# Mutating an antibody Fv against DndE

A phenylalanine on one helix of Halomonas DndE, a DNA sulfur modification protein, marks a site that also contains valines and several glutamates. All structures and binding changes here were computed, not measured.

Target: MLTDRKFSLTKKTEDRLKRAKQASGQSINQLANENFFLSLEKNFKVRLENLERPTMGTIKLDKSTWLGECQVVVEVALKNLYPSASPDEAAILWALHVESGI

Starting Fv: VH: DVKLVESGGGLVKLGGSLKLSCAASGFTFNNHFMSWVRQTPEKRLELVATINSRSRFKYHPDTMKGRFTISRDNAKNTLYLQMSSLKSEDTALYYCARWSSGKYPSFEYWGQGTTLTVSS VL: DVVMTQTPLSLPVSLGDPASISCRSSQSLVYDKGNYLLHWYLQKPGQSPKLLIYKGSNRASGVPDKFSGSGSGTDFTLKISRVEAEDQGVYFCSQFAQLNYTFGGGTKLEIK

Numbering is sequential along each chain, with binder residues labelled VH or VL. The starting Fv served as the first lead.

## The light-chain loops

The first mutant was VL Y31R, in CDR-L1, where the tyrosine packed against target M1 and hydrogen-bonded to E75. It was predicted to bind far worse. No reliable pose emerged, suggesting that a charge complementary to E75 could not substitute for the ring.

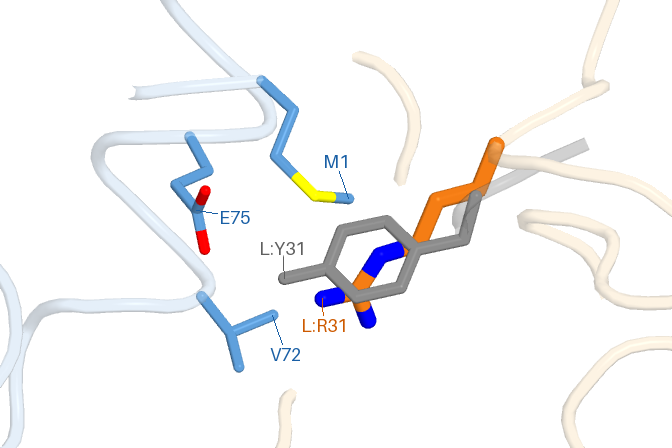
VL Y31R near target M1, V72 and E75, with the old side chain gray, the new one orange and target residues blue. Only one of the repeated predictions is pictured each time, with dashes for its possible hydrogen bonds; some don't hold up in repeat predictions, and the text doesn't count them.

VL L99I changed a CDR-L3 leucine that grazed target L40 and V73. The result was a predicted loss of affinity. The complex could not be modelled with confidence; branching next to the backbone may have suited this loop poorly.

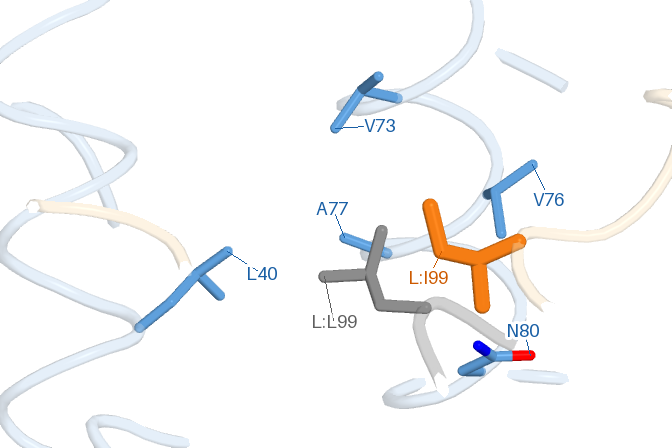
VL L99I near target L40, V73, V76, A77 and N80.

## CDR-H2 and the F37 helix

In VH R56K/F57Y, the arginine had formed a salt bridge with target E34, and the phenylalanine had rested on F37. This mutant was expected to bind more tightly and became the current lead. VH K56 still touched E34, without the salt bridge, and VH Y57 kept the F37 contact. Neither mutation could be credited alone.

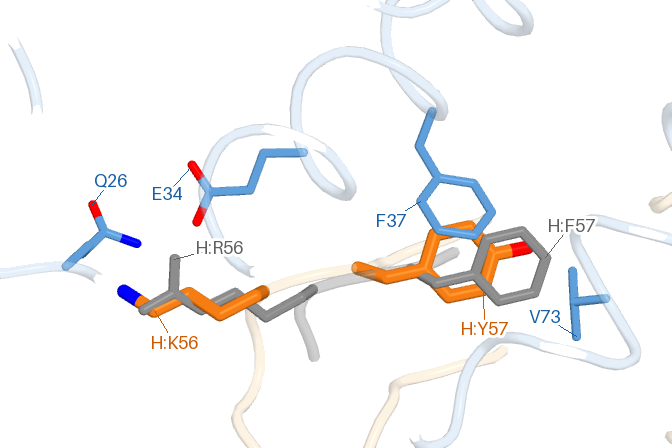
VH R56K/F57Y near target Q26, E34, F37 and V73.

VH Y57V removed the ring lying against target F37. It appeared inconsequential for predicted binding and was not kept. The valine packed on N33 and F37, while VH K56 reached Q26 and VH Y59 and H60 engaged E41, perhaps compensating for the smaller side chain.

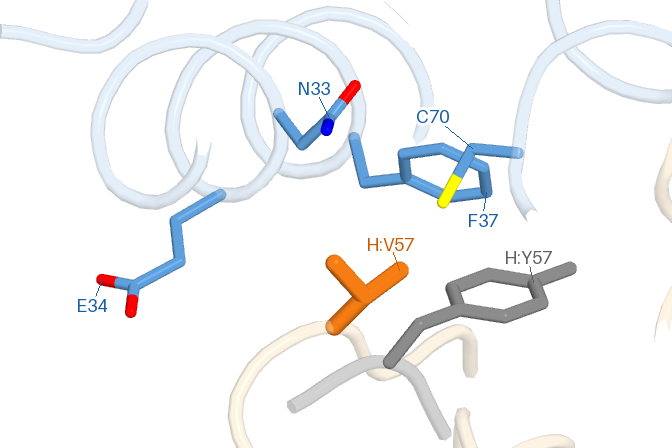
VH Y57V near target N33, E34, F37 and C70.

## Around target residues 69 to 77

VH F33K replaced a CDR-H1 ring that packed on target E69 and C70. It severely compromised computed affinity. No dependable pose was found, so ring packing likely mattered more than a possible charge pair with E69.

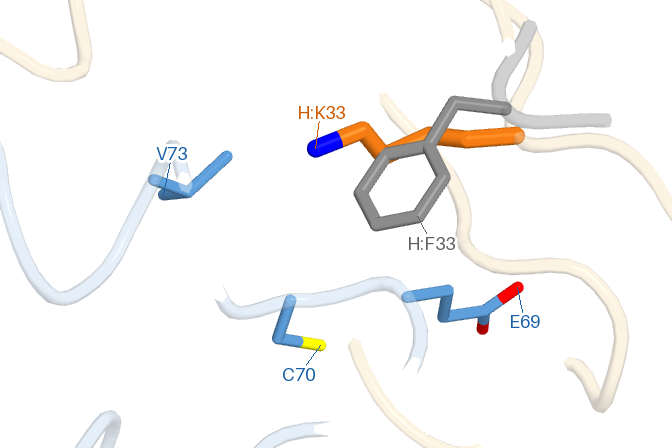
VH F33K laid onto the earlier design's pose, near target E69, C70 and V73.

VL L99Y revisited the leucine that brushed target L40 and V73. The mutant was predicted to bind about equally, and leucine stayed. The tyrosine packed on A77, VH F33 and VL F96 gained V73, and VL Y31 gained V72. Extra contacts thus did not guarantee improvement.

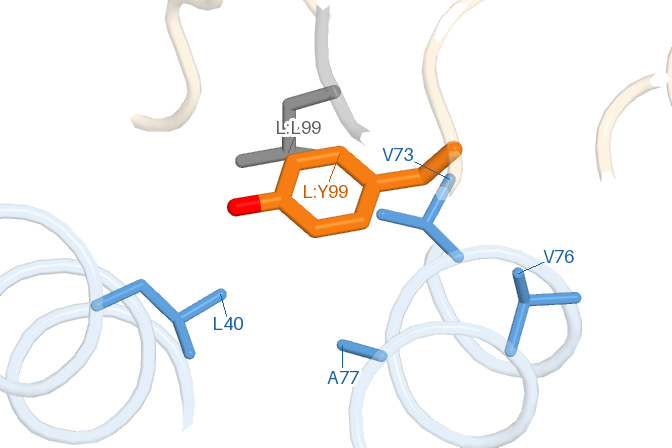
VL L99Y near target L40, V73, V76 and A77.

VH P105G removed a CDR-H3 proline that sat against target V72. It brought a predicted affinity gain and was carried forward. The glycine made no lasting contact, but VH R54 formed a salt bridge with E34 and VL L99 packed on V73, while VL L37 lost V76. A more flexible loop may have let the Fv settle differently.

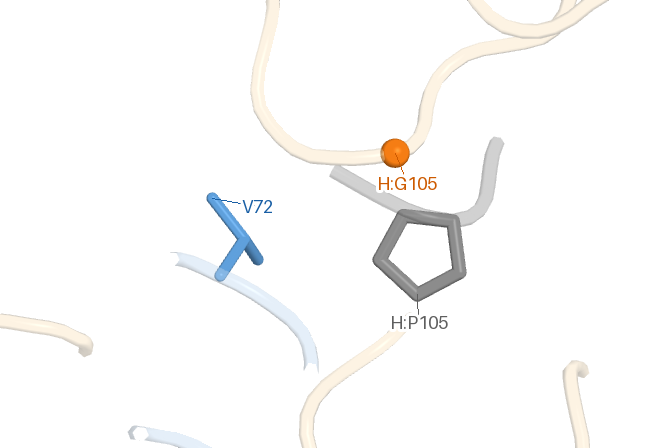
VH P105G near target V72.

VL Y31N shortened the residue that packed on target M1 and E75 and hydrogen-bonded to the latter. It was expected to bind less tightly than the current lead. The asparagine kept only M1, probably being too short for E75. VL D32 also touched M1, and VL K33 paired with target D4 but came near the like-charged K63.

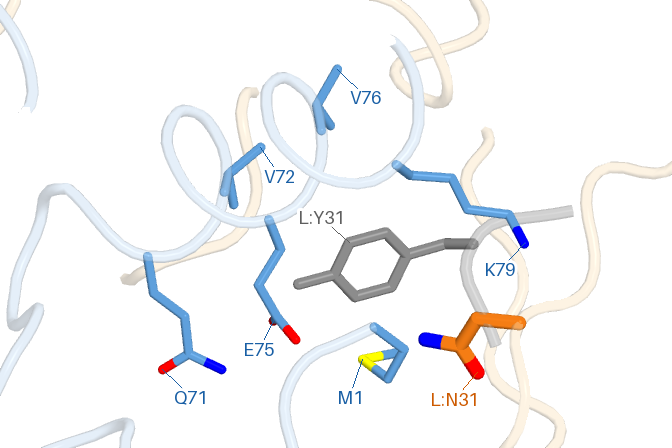
VL Y31N near target M1, Q71, V72, E75, V76 and K79.

## The heavy-chain loops

VH Y57F/G105L altered the tyrosine, now on target F37 and V73, and the glycine, which had no steady partner. The pair appeared highly detrimental to predicted binding. There was no trustworthy pose. Since the starting Fv accommodated VH F57, leucine at 105 was the likelier culprit, though it was never tested alone.

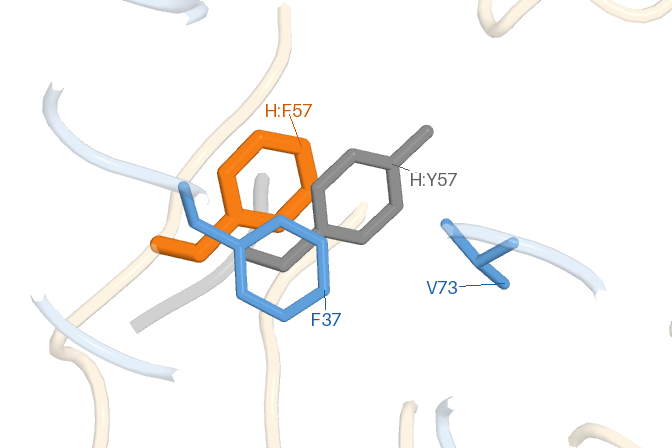
VH Y57F near target F37 and V73.

VH F33R replaced the ring that by now packed on target E69, C70 and V73. Modelled affinity fell sharply. As with lysine, no convincing complex emerged, reinforcing the inference that this partly nonpolar patch disfavored a long, charged side chain.

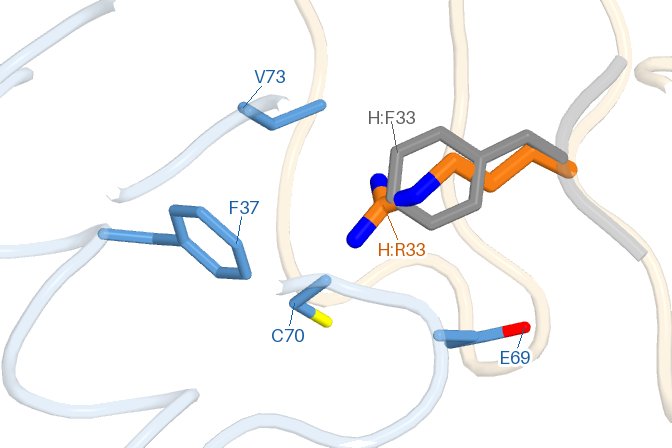
VH F33R laid onto the earlier design's pose, near target F37, E69, C70 and V73.

VH Y57H put a smaller ring in place of the one against target F37 and V73. The mutant was predicted to bind worse. Histidine kept F37 and hydrogen-bonded to E41 but lost V73, while VH W99 gained V72 and VH S101 gained E69. Because valine had been tolerated, polarity seemed a better explanation than size.

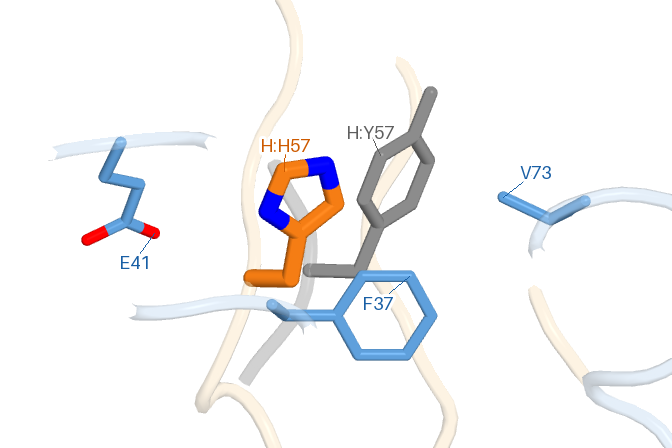
VH Y57H near target F37, E41 and V73.

VH F33K/R54Y changed both the ring on target E69, C70 and V73 and a CDR-H2 arginine that touched Q30 and formed a salt bridge with E34. A large predicted affinity loss followed. The pose was unresolved, and since VH F33K had done the same alone, little could be learned about VH R54Y.

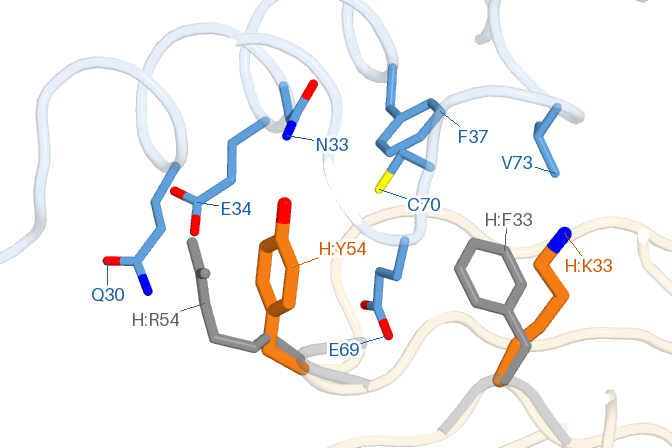
VH F33K/R54Y laid onto the earlier design's pose, near target Q30, N33, E34, F37, E69, C70 and V73.

## The periphery and CDR-L3

In VH H32Y with VL Y101E, the histidine had only skimmed target E69, and the tyrosine had no persistent contact. This mutant was expected to bind more strongly and became the current lead. Neither new residue touched the target steadily. VL Y31 gained packing on V72 and VL Q98 on N80, and the E34 salt bridge passed from VH R54 to K56. The effect was presumably indirect and could not be assigned to either mutation.

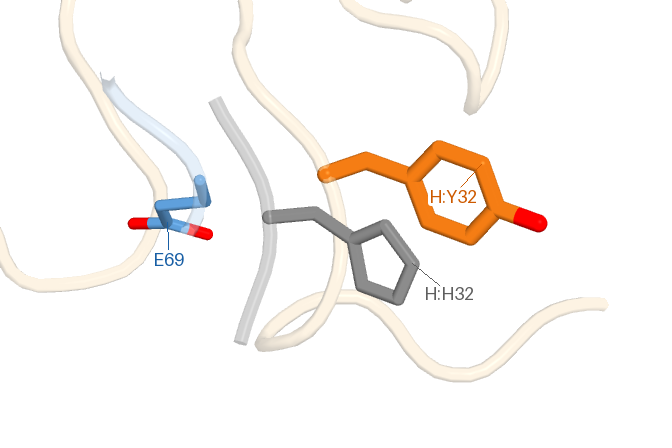
VH H32Y near target E69.

VH R54Y with VL F96L changed an arginine now just brushing target Q30 and E69, and a CDR-L3 ring packed on V72 and V73. The combination appeared very damaging to computed binding. VH Y54 packed on E34, but VL L96 only grazed V72 and V76. Although VH F33 gained V73, the VH K56 salt bridge and VL Q98 packing on N80 disappeared. Poorer coverage of the valines was a plausible cause, but the mutations were not separated.

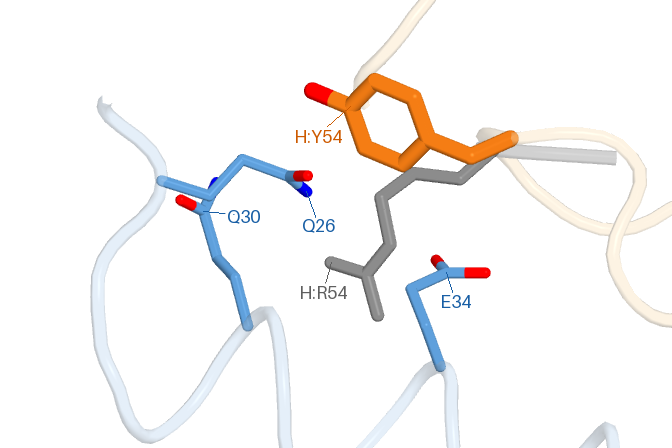
VH R54Y near target Q26, Q30 and E34, with the old binder laid onto the new pose.

VL F96R changed only that ring on target V72 and V73. It reduced predicted affinity. The arginine kept V72 alone, and VH S53 lost its hydrogen bond to E69. VL Y31 left V72 and bonded to K63, the E34 salt bridge returned to VH R54, and VH F33 gained V73. A charged group probably made a poor partner for the valines.

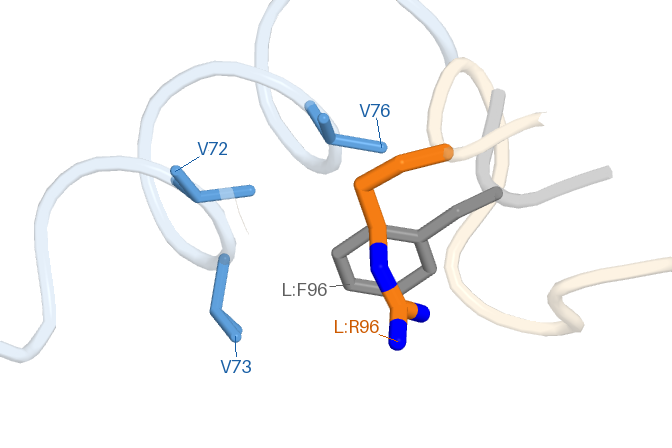
VL F96R near target V72, V73 and V76.

## Facing the glutamates

VH K56S removed the lysine that packed on target E34 and formed a salt bridge with it. The mutant was predicted to bind better and was adopted. The serine had only glancing contact with E34 and F37, so contacts did not explain the gain. Possibly the bridge had not repaid the cost of ordering and desolvating a lysine.

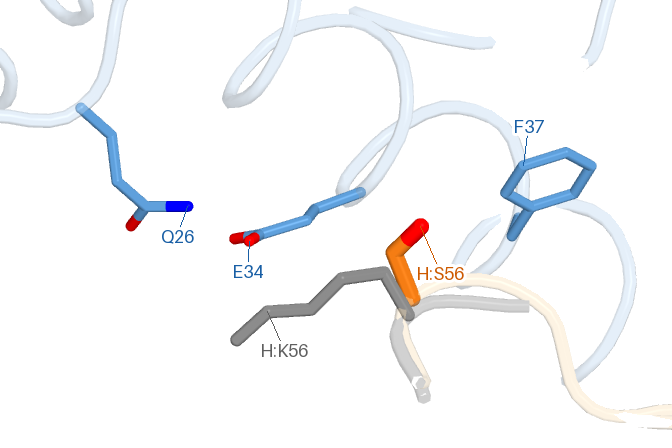
VH K56S near target Q26, E34 and F37.

VH S53I with VL Y31I replaced a CDR-H2 serine hydrogen-bonded to target E69 and the tyrosine that touched M1 and V72 and bonded to E75. The outcome was a steep predicted affinity loss. VH I53 merely packed on E69 and VL I31 kept only M1, though VL F96 gained V76. Losing both hydroxyls likely left the glutamates less well satisfied, with each mutation's share unknown.

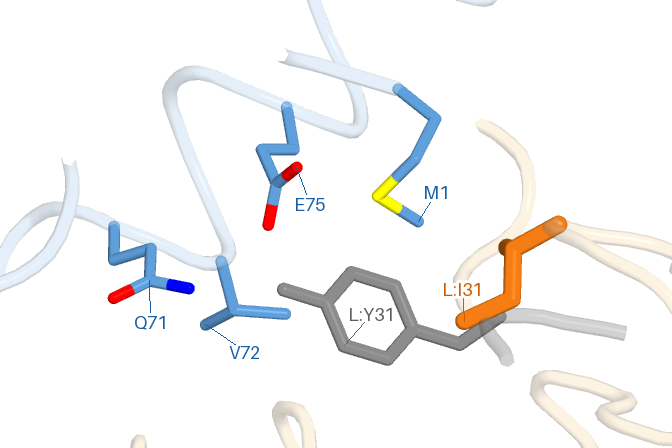
VL Y31I near target M1, Q71, V72 and E75.

VH S53H changed only the serine bonded to target E69. It was expected to bind more weakly than the current lead. Histidine packed on E69 without the hydrogen bond. VH S56 gained E34 and VH K103 gained E69, but VL Q98 lost its hold on N80, suggesting that the extra bulk shifted the Fv.

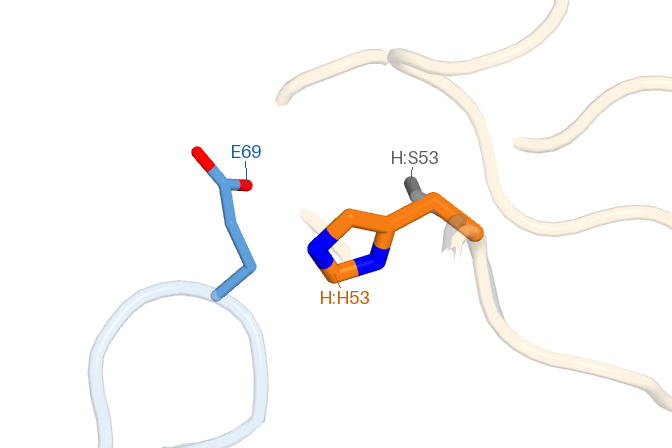
VH S53H near target E69.

## The resulting interface

The best design carried VH H32Y/R56S/F57Y/P105G and VL Y101E. It had a confidently modelled interface and was predicted to bind far better than the starting Fv.

Best design: VH: DVKLVESGGGLVKLGGSLKLSCAASGFTFNNYFMSWVRQTPEKRLELVATINSRSSYKYHPDTMKGRFTISRDNAKNTLYLQMSSLKSEDTALYYCARWSSGKYGSFEYWGQGTTLTVSS VL: DVVMTQTPLSLPVSLGDPASISCRSSQSLVYDKGNYLLHWYLQKPGQSPKLLIYKGSNRASGVPDKFSGSGSGTDFTLKISRVEAEDQGVYFCSQFAQLNETFGGGTKLEIK

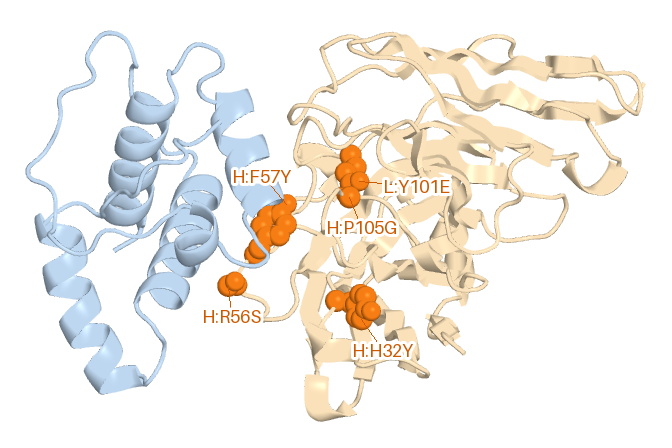
The whole final complex, with the target pale blue, the binder pale orange and side chains that differ from the start as orange spheres.

The predictions favored nonpolar coverage of target F37, V72, V73, V76 and A77. VH Y57, VH Y104, VL F96 and VL L99 supplied it, with VH F33 packed against E69. Valine was tolerated at VH 57 and tyrosine at VL 99.

For polar partners, the models favored neutral hydrogen bonds: a small hydroxyl at VH 53 for target E69, tyrosine at VL 31 for E75, and VL Q98 plus the VL A97 backbone for N80. Small residues were preferred at VH 56 and 105, and a salt bridge to E34 was dispensable.

The predictions argued against histidine at VH 53 or 57, isoleucine at VL 99 and asparagine at VL 31. Above all, despite the nearby glutamates, they disfavored trading the rings at VH 33, VL 31 or VL 96 for positive charge.